Side-chain substitutions in a nanobody directed at a four-helix bundle protein

A helical surface that mixes hydrocarbon with charge poses a double problem: a binder must cover the nonpolar side chains without depriving their polar neighbors of hydrogen bonds. The site considered here, on a four-helix bundle protein from Deltaproteobacteria bacterium RBG_16_71_12, has leucines interspersed with hydroxyl groups, carboxylates and arginines. The binder is a 119-residue nanobody (VHH). All structures and binding effects described here are inferred by computation, and none is measured.

Target sequence: MHHDDTRIYTKSLDLLSLCGDVIERMPPAYAFLSDQLRRASSSVTLNFSEGCGRTSKADRARFFMMARGSAKEVAAILDVGHRFRIVRDDERERGRDLCDHLAAMLYRFH

Starting nanobody sequence: QVQLVESGGGLVQAGGSLRLSCAASGSFSPISVFGWYRQAPGKQRELVATIFSTGSTNYADSVKGRFTISRDNAKNTVYLQMNSLKPEDTAVYYCRHIRIIRFGLFLYWGQGTQVTVSS

Here is the predicted structure of the unmutated complex.
């Protein structure tokens, strides 16, 4: 795995860890949101990994842009959760920073 | 389908050391995160250290330089080496594992192991 690949991959796992903490504190009434967060956060890592395994430049770009889209979705979910007061200020801030950094790296790397 | 069993807790004098172990049973996902959390009486559970499948690690500021997280993939075991222990490190320590299966995110916890640091 290239140095940049390891950086992006590790950042996606850091995001996954944060999202896990958020998910576990969500009340059952917000299961719709926690389910979306589970799918979006795992999709960042899985789409990036899929892209890394592709030899076609077009295929790699497609999966990296899907990973980027998933990172933007995570950011939106954290914003919604913050508005519902079930995501803390520090979690939203850190989560958005991770998502913004991932989105920028995935764009450059595609 | 994943069980986590912590061990290595106990009573220790301030300045001492302990090594916690977290044995994982079941299959590992190649995409995984292990972490150590702790919960002191009357406080919220807090993150102590994380180790990623890439080998990279993160630490809470309160434990940097004193604690080291590591893993032994052959034994499916994650360790927390705790040096220069302080009374404020007294807590129940929990191992947590996160794995991804087919865009599913699964969270697993151990039962916890007590660490008590006497002054």
């Amino acid at each position: 795995m290239h140095h940049d690949d390891t950086r992006i991959y590790t950042k996606s796992l850091d995001l996954l860890s944060l999202c896990g903490d958020v998910i576990e504190r969500m009340p059952p009434a917000y299961a719709f949101l926690s389910d979306q967060l589970r799918r979006a956060s795992s999709s960042v890592t899985l789409n990036f990994s899929e892209g890394c395994g592709r030899t076609s430049k077009a295929d790699r770009a497609r999966f990296f842009m899907m990973a980027r889209g998933s990172a933007k979705e995570v950011a939106a979910i954290l914003d919604v959760g913050h508005r519902f007061r079930i995501v803390r200020d520090d979690e939203r801030e850190r989560g958005r920073d991770l998502c913004d950094h991932l989105a920028a790296m995935l764009y450059r790397f595609h | 389908q994943v069980q986590l069993v912590e061990s290595g807790g106990g009573l220790v004098q301030a300045g001492g050391s302990l090594r916690l172990s977290c044995a994982a049973s079941g299959s590992f996902s190649p995409i995984s995160v292990f972490g150590w959390y702790r919960q002191a009486p009357g406080k919220q559970r807090e993150l102590v250290a994380t180790i990623f499948s890439t080998g990279s690690t993160n630490y809470a500021d309160s434990v940097k330089g004193r604690f080291t997280i590591s893993r032994d993939n052959a034994k499916n075991t994650v360790y927390l080496q705790m040096n220069s222990l302080k009374p404020e490190d007294t807590a129940v320590y929990y191992c947590r594992h996160i794995r991804i299966i087919r865009f599913g995110l699964f969270l697993y916890w151990g039962q916890g192991t007590q660490v008590t640091v006497s002054s």

Residues are numbered sequentially along each chain, not by an antibody scheme. In the starting model, nanobody V33 and F52 cover target L13, while I98, I100 and L105 of CDR3 surround target L16. Nanobody R96, Y37 and W109 address the acidic target pair D21 and E24. Substitutions are always in the nanobody. Each design is made from and compared with the reference, meaning the best design so far, initially the starting sequence.

(1) R96→Y with L105→F, both in CDR3, is computed to be strongly unfavorable. In the reference, R96 forms salt bridges with target D21 and E24, and L105 lies against target L16 and R38. Tyrosine cannot balance the acids' charge, and phenylalanine needs more room than leucine. Either could matter, but the variant has no reliably modelled binding mode to inspect.

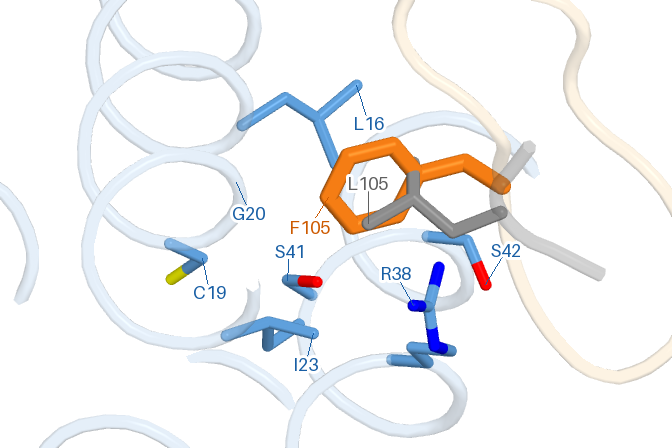
L105→F near target L16, R38 and S42, with the old side chain gray, the new one orange and target residues blue. These views use one predicted model apiece and draw its polar contacts as dashes; a bond that most other predictions lack is treated as absent in the text.

(2) S32→I in CDR1, T54→P in CDR2 and L107→F in CDR3 are together expected to reduce affinity greatly. S32 only grazes target L13, whereas T54 contacts target Y9 and hydrogen-bonds to T10, and L107 rests on target G20 and E24. Proline removes a hydroxyl and constrains the loop, while an aromatic ring may fit poorly over the helix at G20. The new complex is too uncertain to distinguish these causes.

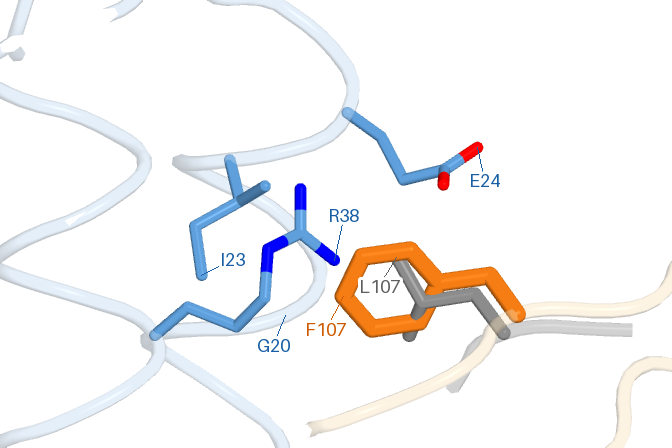
L107→F beside target G20, I23, E24 and R38.

(3) For V33→S in CDR1 with F52→N in CDR2, the predicted effect is negative. Both original side chains cover target L13, and F52 extends to T10 and D14. Smaller, polar replacements plausibly leave the leucine poorly covered, although no dependable geometry emerges to confirm this.

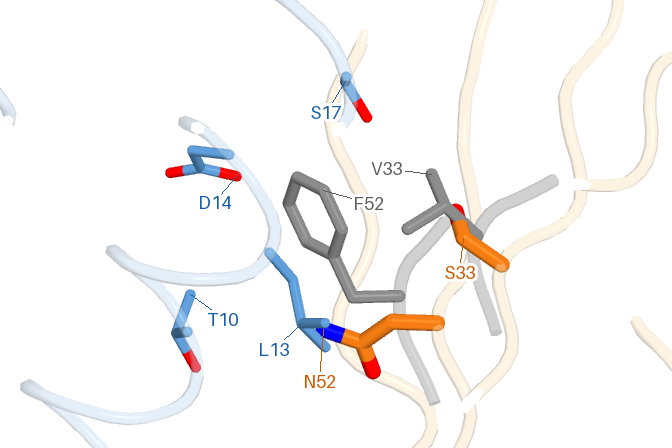
F52→N and V33→S near target T10, L13, D14 and S17.

(4) Combining S53→R and N58→D in CDR2 with L107→F is predicted to impair binding severely. S53 sits at the fringe of target Y9 and L13, and N58 at the fringe of target D14. The design introduces a long cation near the former and a potentially repulsive carboxylate near the latter, besides repeating the ring over target G20. Its placement is unresolved, and no single substitution can be blamed.

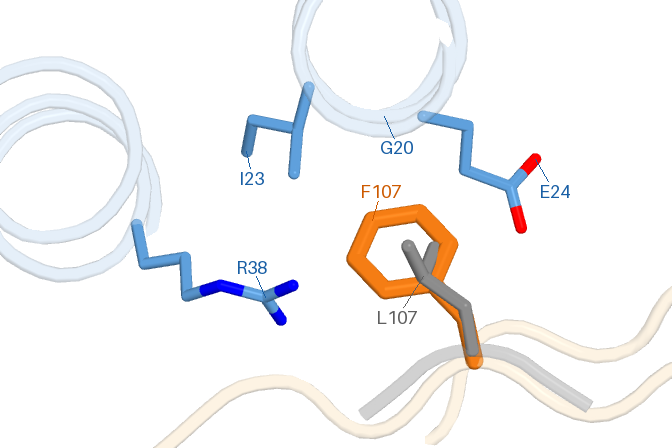
L107→F, overlaid on the reference pose, with target G20, I23, E24 and R38.

(5) R96→Y paired with I100→W in CDR3 has a large negative predicted effect. The salt bridges to target D21 and E24 are again forfeited. I100 fits among target L16, S42, T45 and L46, where an indole may be too bulky, though the modelling yields no trustworthy complex in which to check.

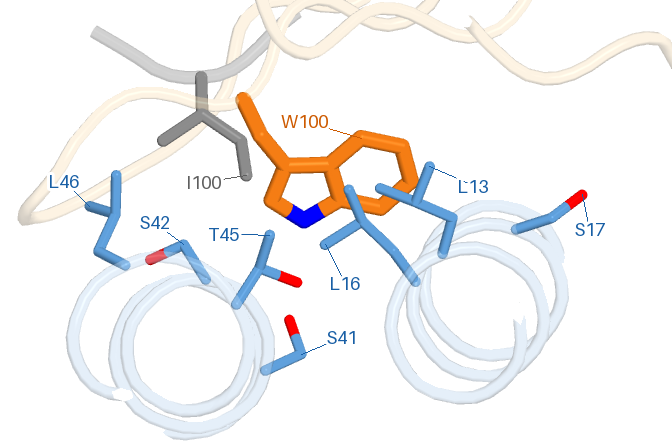
I100→W, overlaid on the reference pose, among target L16, S42, T45 and L46.

(6) T54→K, F103→G and L105→G are jointly computed to be highly unfavorable. Lysine replaces the hydrogen-bonding partner of target T10. The CDR3 glycines remove side chains that contact target S43 and L46 (F103) and L16 and R38 (L105). Backbone hydrogen bonds remain chemically possible, but the stripped loop may be too flexible to hold them, and the binding mode is undetermined.

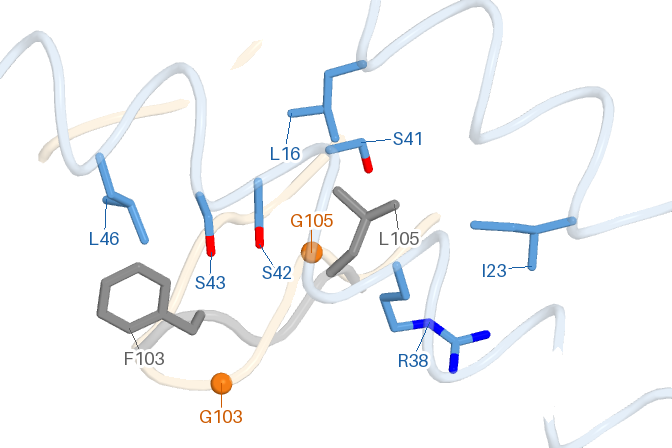
L105→G and F103→G near target L16, R38, S42, S43 and L46.

(7) With P30→F in CDR1, S53→Y and N58→Y, affinity is expected to fall sharply. P30 has no persistent target contact, and the other two only brush target Y9, L13 and D14. These sparse contacts do not explain the result, and the variant cannot be placed reliably. Aromatic rings may crowd the rim or alter the loops.

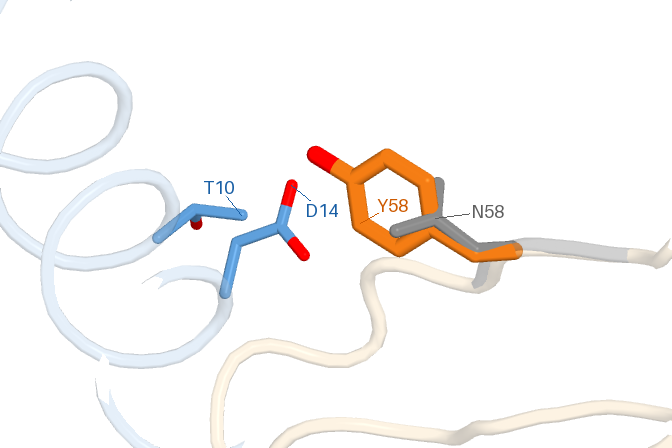
N58→Y, overlaid on the reference pose, beside target T10 and D14.

(8) I31→H in CDR1, T54→N and F103→G are together predicted to improve binding substantially. H31 keeps the isoleucine's contact with target T45 and also lies against Y9, hydrogen-bonding to it. An imidazole suits a tyrosine by offering both a flat face and a polar edge. N54 preserves the contact with target Y9 and the hydrogen bond to T10, and the nanobody P30 backbone gains a bond to Y9. G103 gives up contact with target S43 and L46 and a backbone bond to S42, so the phenylalanine appears dispensable here. Better engagement of Y9 is a plausible explanation, although no substitution is isolated. All three are carried into the new reference.

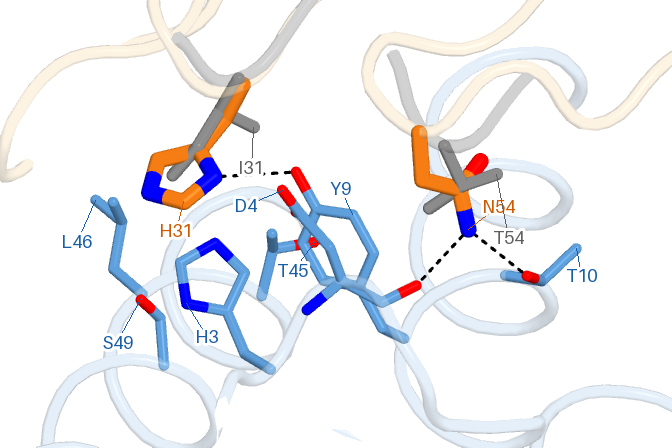
I31→H and T54→N near target Y9, T10 and T45.

(9) The predicted effect of S32→Y with N58→I is positive. Y32, like the serine, only skims target L13. I58 loses the hydrogen bond to target D14 that N58 makes in the current reference, and the bond from nanobody P30 to target Y9 also disappears. The contacts therefore do not account for the gain. This design becomes the reference.

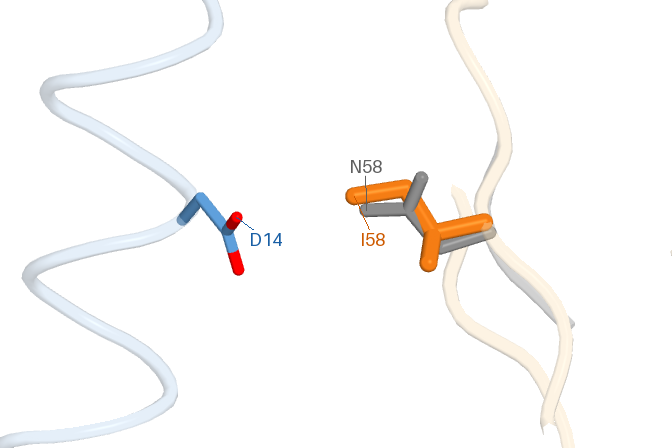
N58→I beside target D14.

(10) V33→S with G104→R in CDR3 is expected to reduce affinity markedly. Serine withdraws nonpolar cover from target L13, and arginine adds a long, charged side chain where glycine lightly contacts target R38 and S42. The loss resembles design 3, which shares V33→S, but without a credible model of the complex the two contributions remain unseparated.

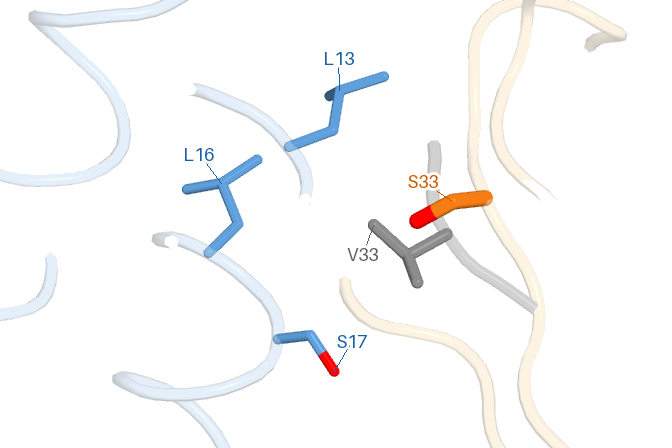
V33→S, overlaid on the reference pose, near target L13, L16 and S17.

(11) R96→W and L107→P together are predicted to impair binding greatly. In this reference, R96 hydrogen-bonds to the side chain and backbone of target S17 as well as pairing with D21 and E24. Tryptophan cannot reproduce that network, and proline may distort the segment lying over target G20 and E24. As with the earlier aromatic replacements of R96, no well-defined complex results.

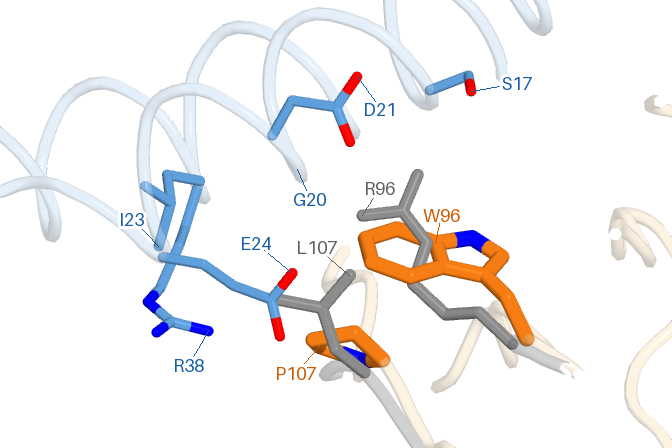
R96→W and L107→P, overlaid on the reference pose, near target S17, G20, D21 and E24.

(12) F52→H with S53→G is computed to be very unfavorable. H52 still contacts target T10 and L13 and hydrogen-bonds to D14, which nanobody I58 now also touches. However, glycine removes the hydrogen bond S53 makes to target Y9 in the reference. Nanobody H31 also loses its close fit against target Y9 and T45, and R96 loses a bond to S17. The new polar contact apparently does not offset this wider loosening.

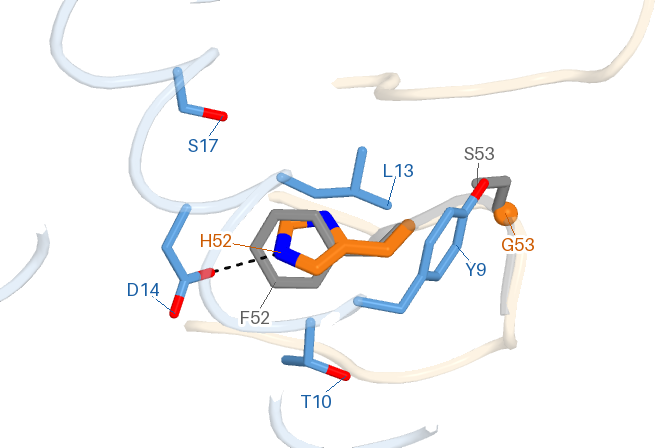
F52→H and S53→G near target Y9, T10, L13 and D14.

(13) For Y32→H with F52→L, the computed effect is unfavorable. Position 32 remains marginal to target L13. L52 retains target T10 and L13 but no longer reaches D14. Nanobody I58 and L105 gain contact with target D14 and L16, respectively, while hydrogen bonds from nanobody S56 to target T10 and from R96 to the S17 backbone are lost. Taken with designs 3 and 12, this suggests that position 52 benefits from a broad nonpolar ring.

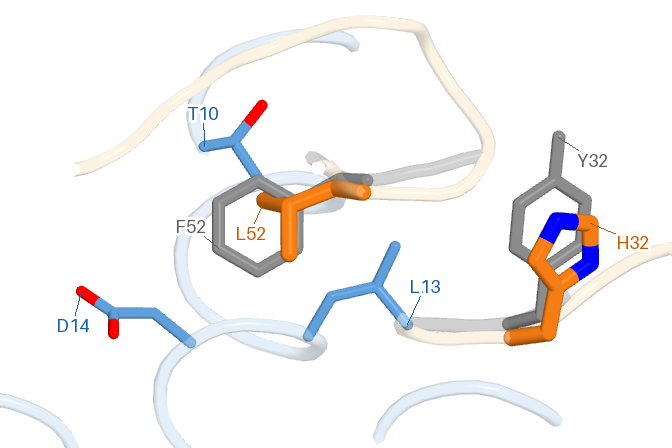
F52→L and Y32→H near target T10, L13 and D14.

(14) P30→R, V33→S and the CDR3 substitution F106→A are together expected to reduce affinity. Neither R30 nor A106 makes a lasting target contact. S33 trades target L13 for a hydrogen bond to S17, and the nanobody shifts. Its Y32 settles against target L13 and Y37 against E24, but H31 exchanges its bond to Y9 for one to T10 and leaves T45, while F52 leaves T10. Valine may help hold the nanobody in register, consistent with the predicted losses in designs 3 and 10.

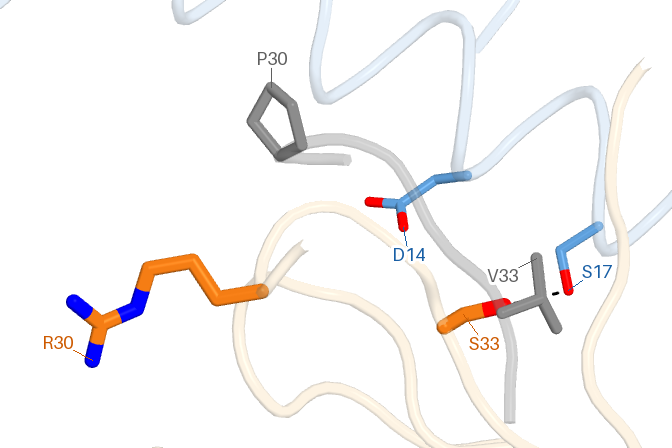
V33→S and P30→R with target D14 and S17, the reference nanobody overlaid on the new pose.

(15) The CDR3 combination R99→Q, G104→R and F106→A is predicted to improve binding. Position 99 stays clear of the target, and A106 just reaches target R38. R104 forms a salt bridge with target D35 and lies along R38 and R39, where the bridge and surface contact may outweigh like-charge repulsion. Nanobody I98 and L105 gain contact with target L16, and L105 adds a backbone-to-backbone hydrogen bond with R38. Credit cannot be apportioned, but G104→R and F106→A are evidently tolerated in this setting, which casts further suspicion on V33→S in designs 10 and 14. All three substitutions enter the reference.

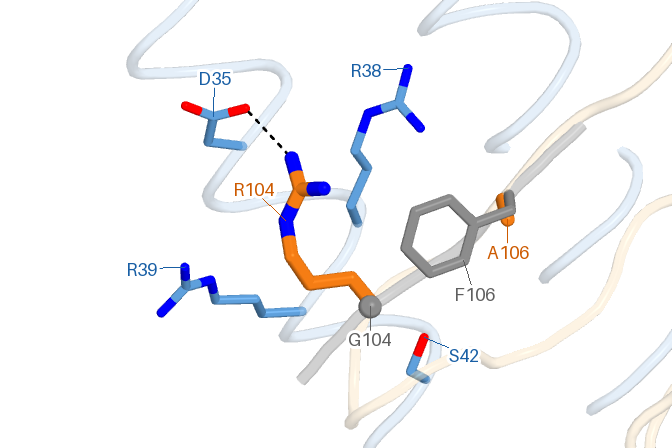
G104→R and F106→A near target D35, R38, R39 and S42.

(16) V33→T, L105→I and L107→F together have a strongly negative predicted effect. Threonine places a hydroxyl where valine meets target L13. Isoleucine moves the branch point next to a backbone that hydrogen-bonds to target R38 and S42, and phenylalanine again enlarges the residue over G20. No reliable arrangement is obtained, so these remain candidate causes.

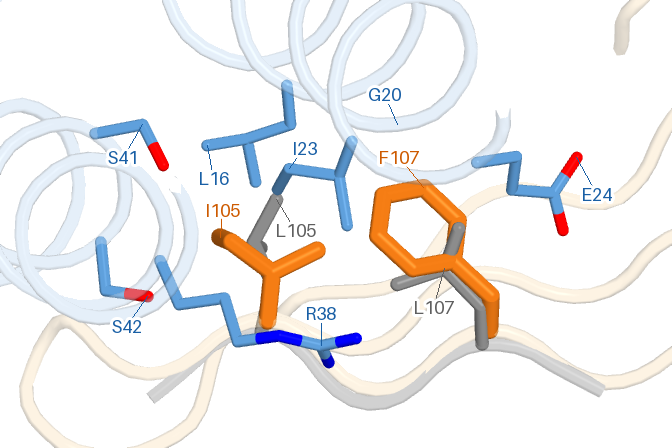
L105→I and L107→F, overlaid on the reference pose, near target L16, G20, E24, R38 and S42.

Design 15 is the best overall, with a confidently modelled interface and predicted binding far better than that of the starting nanobody. It carries I31→H, S32→Y, T54→N, N58→I, R99→Q, F103→G, G104→R and F106→A.

Final nanobody sequence: QVQLVESGGGLVQAGGSLRLSCAASGSFSPHYVFGWYRQAPGKQRELVATIFSNGSTIYADSVKGRFTISRDNAKNTVYLQMNSLKPEDTAVYYCRHIQIIRGRLALYWGQGTQVTVSS

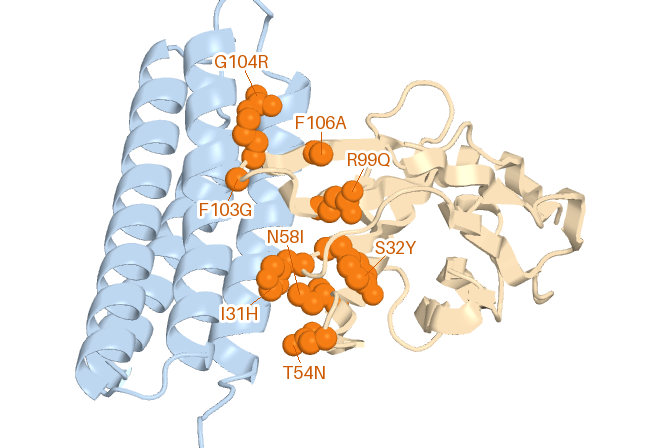
The final complex, with the target pale blue, the nanobody pale orange and side chains that differ from the start as orange spheres.

The predictions favor a closely fitted nonpolar center: nanobody V33 and F52 over target L13, I98, I100 and L105 around target L16, and L107 over target G20. Around it, they favor polar groups with specific partners. Nanobody H31 and S53 hydrogen-bond to target Y9, and N54 and S56 to T10. R96, supported by framework Y37 and W109, meets target D21 and E24, while R104 reaches D35 and the L105 backbone bonds to R38 and S42.

The predictions disfavor designs with an aromatic residue in place of R96, a polar residue at 33, a smaller or more polar residue at 52, tryptophan at 100, or the tested replacements for L105 and L107. Because every design changes several positions, these preferences are inferences from combinations. On this surface, an added hydrogen bond is not expected to compensate for a poorer fit around it.